Designing an antibody Fv against yeast Dss4

Our target is Dss4, a Saccharomyces cerevisiae protein that helps Rab GTPases release their nucleotide. The site we are looking at combines a short helical stretch, a face of strands and several charged loops.

Here is the target: MSKATCSFEGCHSAVITINDDNIINLPEQVHSEFKLLENRTMRDATPSESNFLVVPDVWDFDNVGVSREIPSSILGDLSDKSDFVFEYGNSSWKIKKCLKYLICADCDKGPIGIICKVQDQTKNEERVLHLLSLRSLQIMGRN

And here is our starting Fv: VH: QVQLQESGPGLVKPSQTLSLTCSFSGFSVSTKGLAAGWIRQPSGKGLEWLAYIDSKDKKYYNPSLKSRLTISKDTSKNQVSLKITSVTAADTAVYFCARERVGLLDYWGQGTLVTVSS VL: DIQMTQSTSSLSASVGDRVTITCRASQRIDNWLAWYQQKPGKAVKLLIYYASVLQSGVPSRFSGSGSGTDYTLTISSLQQEDFATYFCQQLISDPTTFGQGTKLEIK

Modelled complex:
């Protein structure tokens, strides 16, 4: 089982054990839109897509914090022209709003992901999901 | 099993300091990404958040009560404590401790009643 | 501070009934809402978070819905053990605040 760990020197705290079934792809623009942390030591990633982990149960994190304040530039609804769409759980979801940033609770570094409001594209249902940016973290595979 | 247990004095006189302790089992108060805190409930009334302390000893207080509250953690005893200074009858309540992650309170103690009376 | 209002303080129902408990925030909270169950002398139990996500170990007869300022907790077929007081909590801003509670009593 692979683990995602904090990428900062002197930290390396385990964040979560990766469930490969919950890995999704989002357009690269999601990473830059929300100013998510770049772990350049892992590099050679393709620039067109960015891998995220959907964490449906907040209690599955080994280590996670949230910002208590999100910059007002992010709190508003995303425009309908955004194409921040992903497949998860046999549904297609669109990100509507970033509610909180995820951070490493051990060192307070990040953002390493978002808590967001998402909308099912066919049923018009909304829910809240945790999306962890794998590009923001160090991946320790072999399990 | 995760369990939290409050301990308090039962009866406190006005103007004194109220001291509460929460003992944890089944997890460590040093667990990263988890906080511990205190919530109170006056009889027949709603819940009021008082304070949290996180794994790095960062402390968060309800602004309306901040000047009277002190939260602390003793990792060797796996305990979190709360002090409330200058108590009045308005501080009479059942006091709960709880475990917190991202604002959510997934495990609570059973509560301990504190009565402020002369 | 964001005020959370549960307009019904007490509700009577029978085993097998469908029950709905409501909660209103004084401003938009964008699904940053949790529901809790409280029984006298017992630890409070988290039921629902993010307005609609069922906590692990909570029976599927519990569900949550709502958006903006208006939220509901539904029990689809009331069981004997469900007689309790139910609280909502907003998580969007400090200080976190709770509704006054709705006591569900046996009819």
């Amino acid at each position: 089982m692979s683990k995602a760990t904090c990428s900062f020197e002197g930290c390396h705290s385990a964040v979560i054990t990766i469930n490969d079934d919950n890995i999704i792809n989002l357009p690269e623009q999601v990473h830059s839109e929300f100013k998510l942390l770049e772990n350049r030591t892992m590099r050679d990633a393709t620039p067109s897509e960015s891998n995220f982990l959907v964490v449906p149960d907040v209690w599955d994190f080994d280590n996670v914090g949230v910002s208590r304040e999100i910059p007002s530039s992010i709190l508003g609804d995303l425009s309908d022209k955004s194409d921040f769409v992903f497949e998860y759980g046999n549904s297609s979801w669109k990100i509507k709003k970033c509610l909180k940033y995820l951070i490493c609770a051990d060192c307070d570094k990040g953002p390493i992901g978002i808590i967001c409001k998402v909308q099912d594209q066919t049923k018009n249902e909304e829910r809240v999901l945790h999306l962890l940016s794998l590009r923001s973290l160090q991946i320790m595979g072999r399990n | 099993q995760v369990q939290l247990q409050e301990s308090g004095p039962g009866l406190v006189k006005p103007s004194q300091t109220l001291s509460l302790t929460c003992s944890f089992s089944g997890f460590s108060v040093s667990t990263k990404g988890l906080a511990a805190g205190w919530i109170r409930q006056p009889s027949g009334k709603g819940l009021e958040w008082l304070a949290y302390i996180d794994s790095k000893d960062k402390k968060y207080y309800n602004p309306s009560l901040k000047s009277r509250l002190t939260i602390s953690k003793d990792t060797s005893k796996n305990q979190v404590s709360l002090k409330i200074t200058s108590v009045t009858a308005a501080d009479t309540a059942v006091y709960f401790c709880a475990r917190e992650r991202v604002g959510l309170l997934d495990y609570w103690g059973q509560g301990t009643l504190v009565t402020v009376s002369s | 501070d964001i005020q959370m209002t549960q307009s019904t303080s007490s509700l009577s129902a029978s085993v097998g009934d469908r029950v709905t408990i409501t909660c209103r925030a004084s401003q938009r909270i964008d699904n940053w809402l949790a529901w809790y169950q409280q029984k006298p002398g017992k630890a409070v139990k988290l039921l629902i978070y993010y307005a609609s996500v069922l906590q692990s170990g909570v029976p599927s007869r519990f569900s949550g819905s709502g958006s903006g300022t208006d939220y509901t907790l539904t029990i689809s077929s009331l069981q004997q053990e469900d007689f309790a007081t139910y609280f909502c909590q907003q998580l969007i801003s400090d200080p976190t605040t709770f509704g006054q509670g709705t006591k569900l009593e046996i009819k």

Numbering runs sequentially along each chain. Binder residues always carry the label heavy or light, and all others belong to the target. The structures are computed rather than measured, so take every effect on binding as a prediction.

At the start, heavy CDR3 lies against the target's Val58, Trp59 and Phe61. Heavy Lys32 and heavy Lys56 reach the acidic loop holding Asp106 and Asp108, while the light chain covers the strands around Leu99 and Val128. At each step we compare a variant with the current lead, the best design so far.

Step 1. Introducing heavy K32R and heavy R101V into the binder sharply lowers its predicted affinity. Heavy Lys32 normally pairs with Asp106, and heavy Arg101, in CDR3, hydrogen-bonds to the backbone of Val58 and Phe61. A valine side chain cannot make those bonds, but the variant has no reliable bound model, and we cannot separate the swaps.

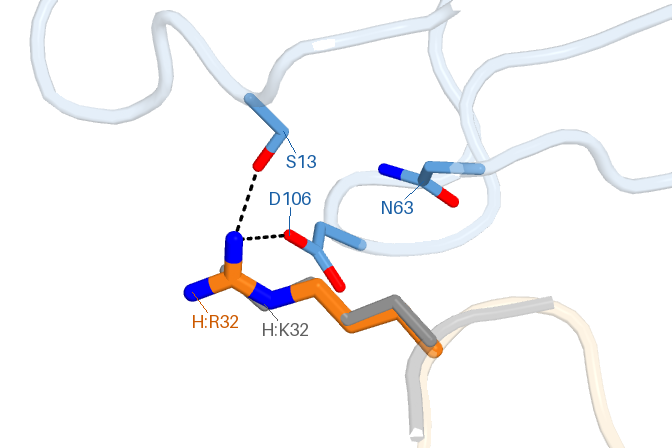
Heavy K32R is shown near Asn63 and Asp106, with the old side chain gray, the new one orange and target residues blue. Each close-up shows one of several predicted models, with close polar atoms joined by dashes; the text counts only contacts that most of the models share.

Step 2. When you put heavy K56T, heavy L104Y and light Y49L into the binder, predicted affinity falls steeply. In the current lead, heavy Lys56 in CDR2 forms a salt bridge with Asp108, heavy Leu104 rests on Trp59, and light Tyr49, a framework residue, meets Val58. Threonine gives up the charge, though with the variant's placement uncertain, any of the swaps could be responsible.

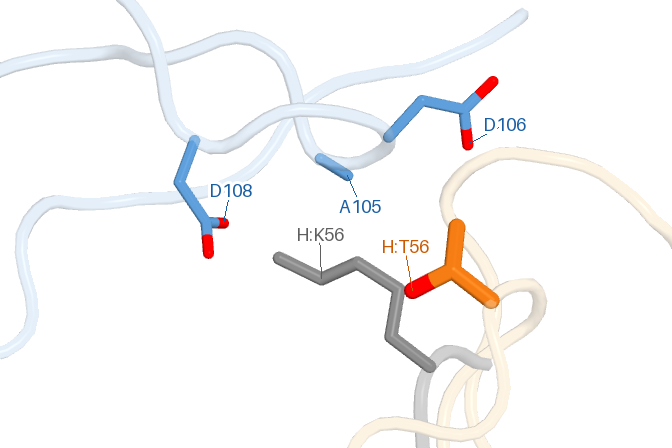
Heavy K56T is shown with target Ala105, Asp106 and Asp108.

Step 3. If we introduce heavy R101N, what we see in the prediction is much looser binding. No dependable complex emerges, but this time the swap is isolated. Asparagine is short and neutral, so it probably cannot replace arginine's reach to the backbone of Val58 and Phe61.

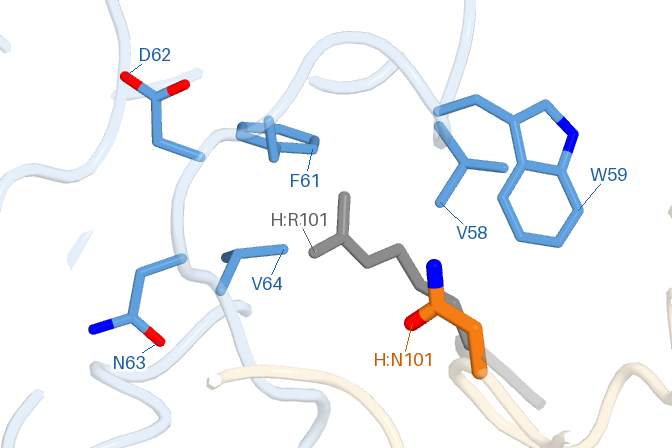
Heavy R101N is shown with target Val58, Trp59 and Phe61.

Step 4. Relative to the current lead, heavy G33F with heavy R101F makes the modelled interaction far weaker. Heavy Gly33, in CDR1, only grazes Asn63, Val64 and Ala105. A ring there may crowd those loops, while the other ring removes arginine's hydrogen-bond donors. Both explanations are inferences, since the binder cannot be placed with confidence.

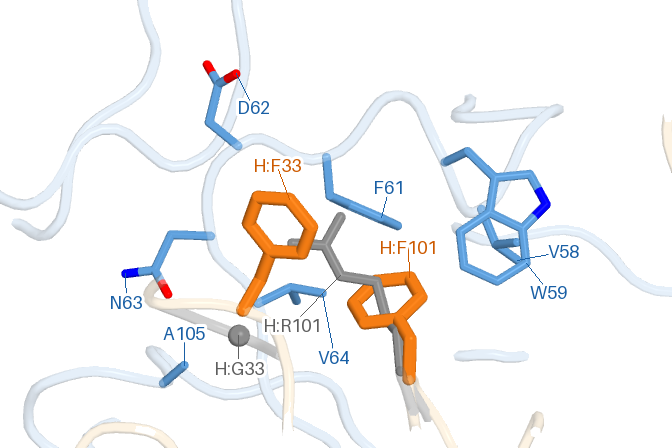
Heavy G33F and heavy R101F are shown near target Val58, Phe61, Asn63 and Ala105.

Step 5. Introduced into the binder, heavy Y60E gives a predicted affinity that is roughly conserved. This CDR2 tyrosine lies against Arg68, and glutamate keeps that contact while adding a salt bridge. Perhaps the cost of stripping water from the charges offsets their attraction. We keep the tyrosine.

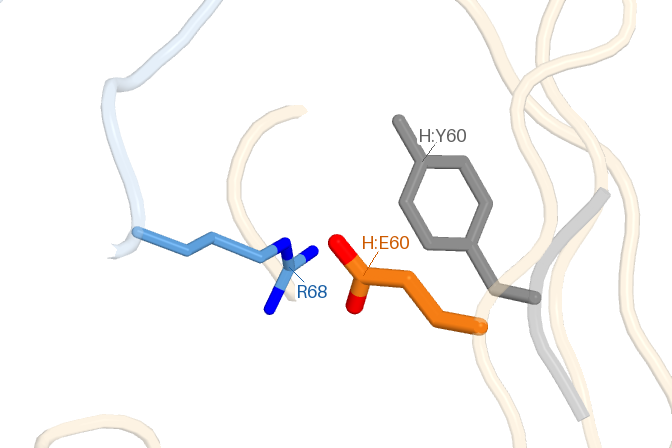
Heavy Y60E is shown beside target Arg68.

Step 6. Introducing heavy R101Q greatly lowers the binder's expected affinity, and leaves no trustworthy bound arrangement. Glutamine is longer than asparagine and can donate hydrogen bonds, yet it does not stand in for arginine at Val58 and Phe61. Polarity alone seems insufficient.

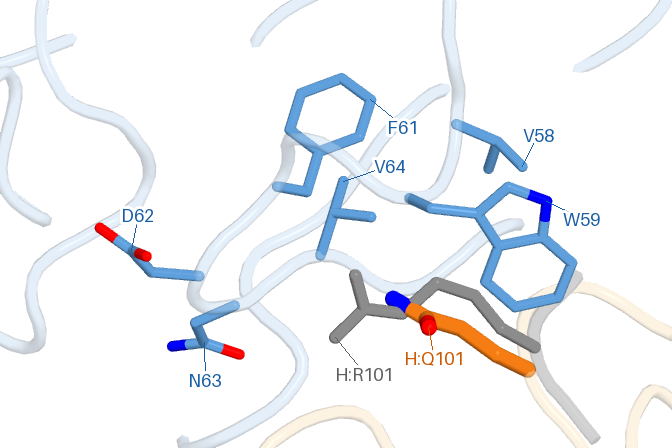
Heavy R101Q is shown with target Val58, Trp59 and Phe61.

Step 7. When you put heavy D106Q into the binder, predicted affinity holds. Aspartate and glutamine both lean on Trp59 from this CDR3 position, which suggests that the charge matters little. The starting design remains the current lead.

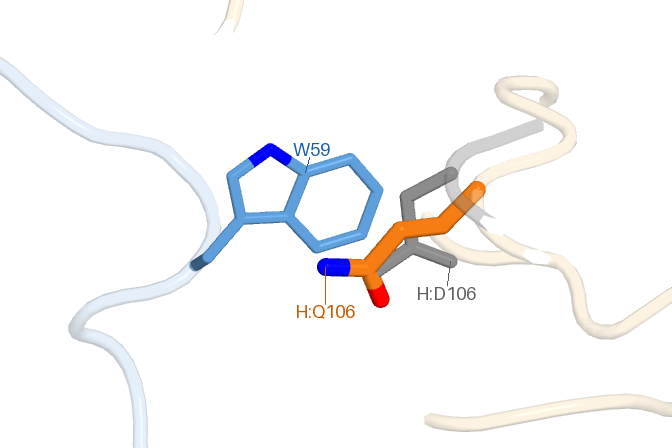
Heavy D106Q is shown beside target Trp59.

Step 8. If we introduce heavy R101N and heavy V102R, we see much tighter predicted binding. The arginine has effectively moved one place along the loop. Where heavy Val102 touches Val58 and Val66, heavy Arg102 hydrogen-bonds to the backbone of Val58, Phe61 and Asp62, and also lies against Trp59 and Val64. Heavy Asn101 stays on Trp59, although heavy Lys32 loses its salt bridge. Remember that heavy R101N alone does badly, so the new arginine more than compensates, probably by presenting its positive group to the backbone carbonyls from a better position. Both swaps go forward.

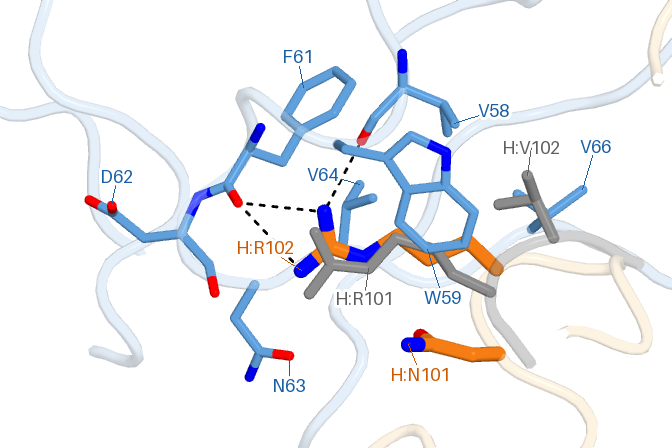
Heavy R101N and heavy V102R are shown with target Val58, Trp59, Phe61, Asp62 and Val64.

Step 9. Relative to the current lead, light L91I makes the predicted interaction far weaker. Light Leu91, in CDR3, merely brushes Lys100, and the variant yields no reliable complex. That faint contact does not explain so large a loss.

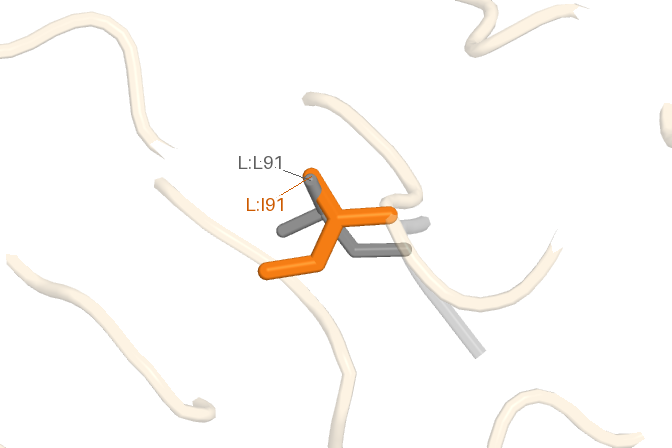
Light L91I is shown with no target residue close enough to draw.

Step 10. Introduced together, heavy Y60D, heavy R102M and light N31Y give a computed affinity that is severely compromised. Heavy Asp60 trades packing for a salt bridge with Arg68, and light Tyr31 gains a hydrogen bond to Glu126. Heavy Met102 touches Val58, Val64 and Val66 but lacks arginine's backbone bonds, a loss that plausibly outweighs those additions.

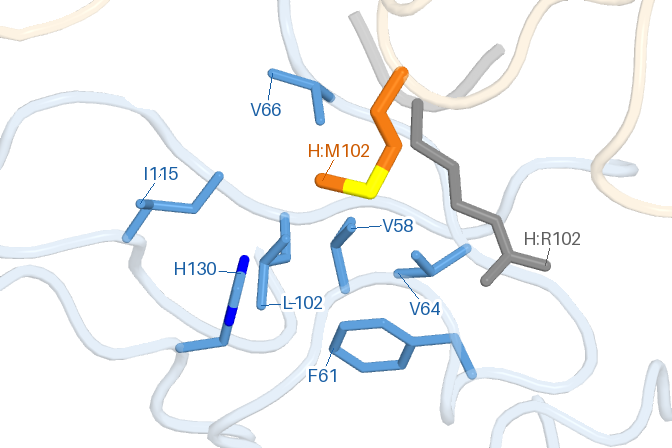
Heavy R102M is shown with target Val58, Phe61, Val64 and Val66.

Step 11. Introducing heavy K32A, light W32L and light L91I slightly raises predicted affinity. Heavy Ala32 still touches Asp106, where the lysine's salt bridge is already gone. Light Leu32, in CDR1, keeps Leu99 and Lys100 and exchanges Ile115 for Val128, while light Ile91 only skims Lys100. Notice that light L91I is tolerated in this company. The smaller light Leu32 may make room for it, but nothing isolates that effect. All three swaps join the current lead.

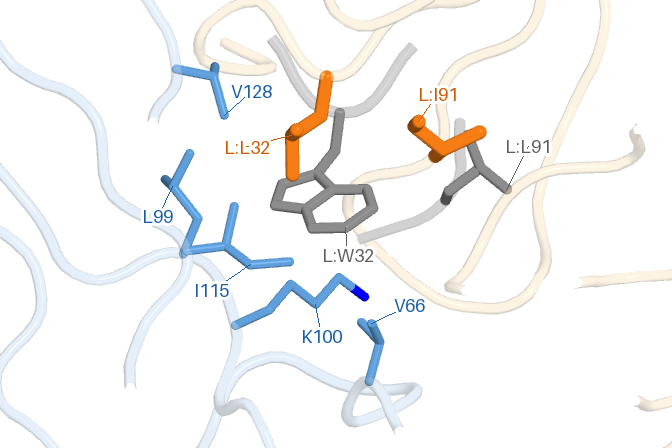
Light W32L and light L91I are shown with target Leu99, Lys100, Ile115 and Val128.

Step 12. When you put heavy N101V, heavy R102Y and light I91Y into the binder, modelled affinity falls. Heavy Val101 still meets Trp59, and light Tyr91 hardly reaches Lys100. Heavy Tyr102 covers Val58, Trp59, Val64 and Val66 without bonding to the backbone, which makes it the likeliest cause.

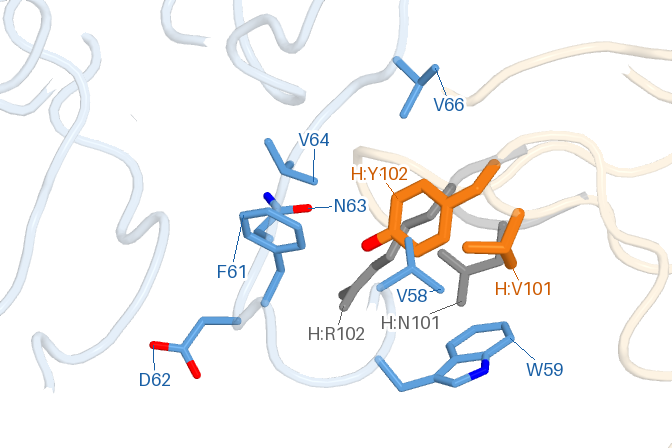
Heavy N101V and heavy R102Y are shown with target Val58, Trp59, Val64 and Val66.

Step 13. If we introduce heavy R102W and light D30Q, the prediction is much looser binding. Tryptophan spreads across the hydrophobic surface as far as the target's Leu102 and Ile115, but loses the backbone bonds. Meanwhile, the salt bridges from light Asp30 to Lys97 and Lys117 give way to a glutamine hydrogen bond with Lys117. Broader packing apparently cannot repay these combined losses.

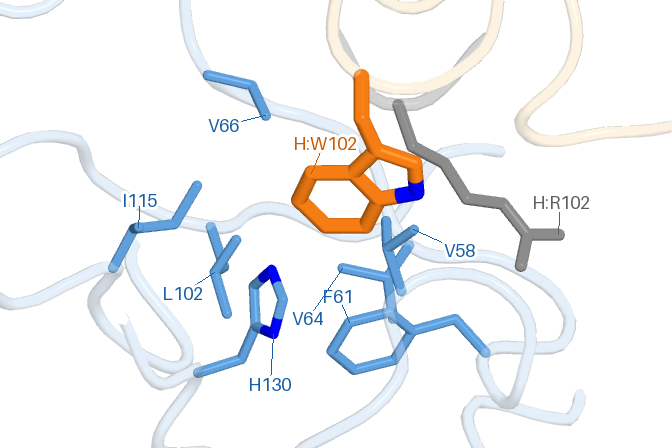
Heavy R102W is shown with target Val58, Phe61, Val66, Leu102 and Ile115.

Step 14. Relative to the current lead, heavy A32L, heavy N101L and light N31I make the computed interaction far weaker. Each adds packing: heavy Leu32 with Asn63 and Ala105, heavy Leu101 with Val58, and light Ile31 with Glu126 through Val128. However, heavy Lys56 loses its bond to Ala105 and switches its salt bridge from Asp108 to Asp106. The new side chains may disturb the fit at that loop, though the contacts leave the cause unsettled.

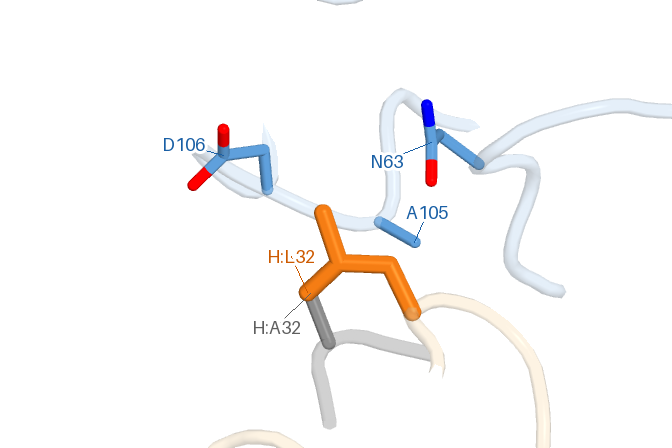
Heavy A32L is shown with target Asn63, Ala105 and Asp106.

Step 15. Introduced into the binder, heavy N101D, heavy R102I and light S52N leave its predicted affinity compromised. Heavy Asp101 keeps Trp59, and light Asn52, in CDR2, comes just within reach of Glu126. Heavy Ile102 offers only nonpolar contact with Val58, Phe61 and Val66, so again we suspect the missing backbone bonds.

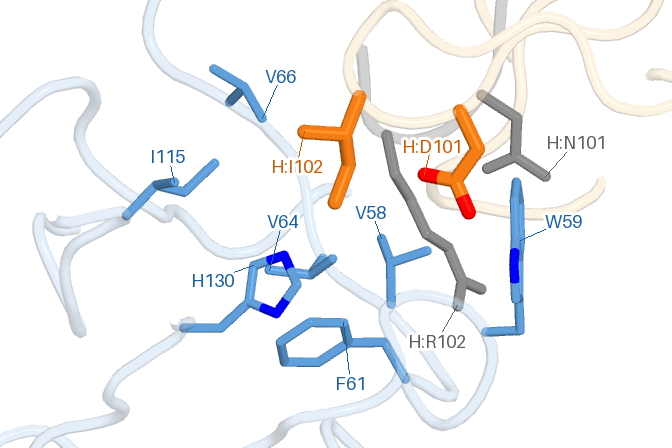
Heavy N101D and heavy R102I are shown with target Val58, Trp59, Phe61 and Val66.

Step 16. Introducing light L32S keeps predicted affinity about where it is. Serine gives up leucine's packing against Leu99, Lys100 and Val128, retaining only a glancing contact with Leu99, while light Tyr50 picks up Ile115. That packing seems dispensable or readily offset. The current lead keeps its leucine.

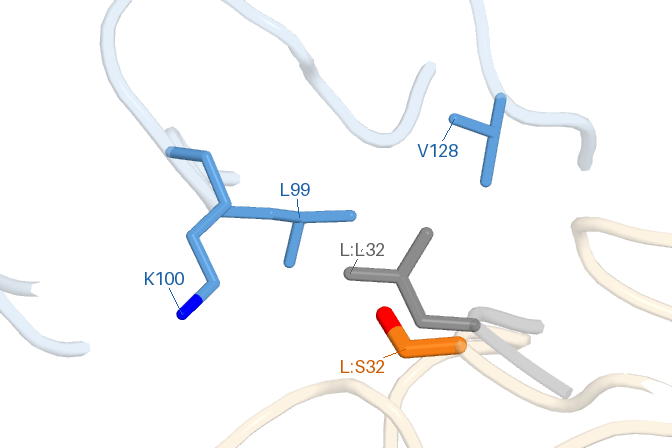
Light L32S is shown with target Leu99, Lys100 and Val128.

Step 17. When you put heavy V29I into the binder, predicted affinity rises slightly. Neither side chain makes lasting contact with the target, but nearby heavy Ala32 gains a hydrogen bond from its backbone to Asn63. The extra carbon may adjust CDR1 from within. We keep this swap.

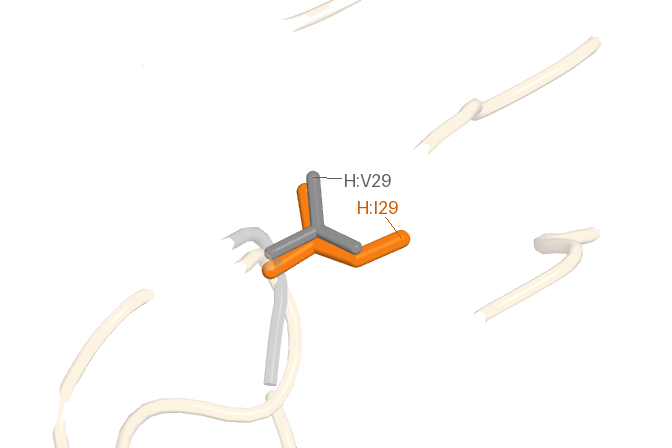
Heavy V29I is shown with no target residue close enough to draw.

That brings us to the best design overall, which carries heavy V29I, K32A, R101N and V102R, with light W32L and L91I. It is predicted to bind far better than the start, and its interface is modelled with confidence.

Here is its sequence: VH: QVQLQESGPGLVKPSQTLSLTCSFSGFSISTAGLAAGWIRQPSGKGLEWLAYIDSKDKKYYNPSLKSRLTISKDTSKNQVSLKITSVTAADTAVYFCARENRGLLDYWGQGTLVTVSS VL: DIQMTQSTSSLSASVGDRVTITCRASQRIDNLLAWYQQKPGKAVKLLIYYASVLQSGVPSRFSGSGSGTDYTLTISSLQQEDFATYFCQQIISDPTTFGQGTKLEIK

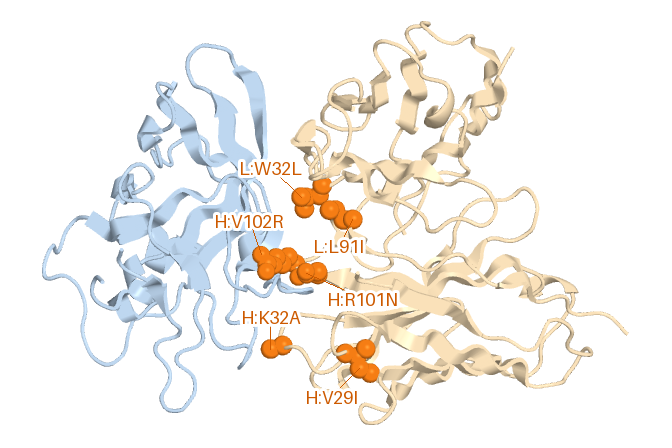
The whole final complex is shown with the target pale blue, the binder pale orange and the side chains that differ from the start as orange spheres.

So what does this target want? Above all, the predictions favor an arginine in heavy CDR3 that reaches the backbone of Val58, Phe61 and Asp62. Heavy Arg102 does this, with heavy Asn101 beside it, while heavy Leu104, light Tyr49 and light Gln55 help enclose Trp59.

Around that center, the favored design matches charges: heavy Lys56 with Asp108, light Asp30 with Lys97 and Lys117, and heavy Glu100 and light Asp94 with Arg68, although none of these pairs is tested alone. Small side chains suffice at heavy position 32 and light position 32, and isoleucine helps a little at heavy position 29.

The predictions argue against trading the central arginine for a neutral side chain, however well it packs, and against making light L91I on its own. They also give us no reason to add hydrophobic bulk or another salt bridge at the rim simply to gain contacts.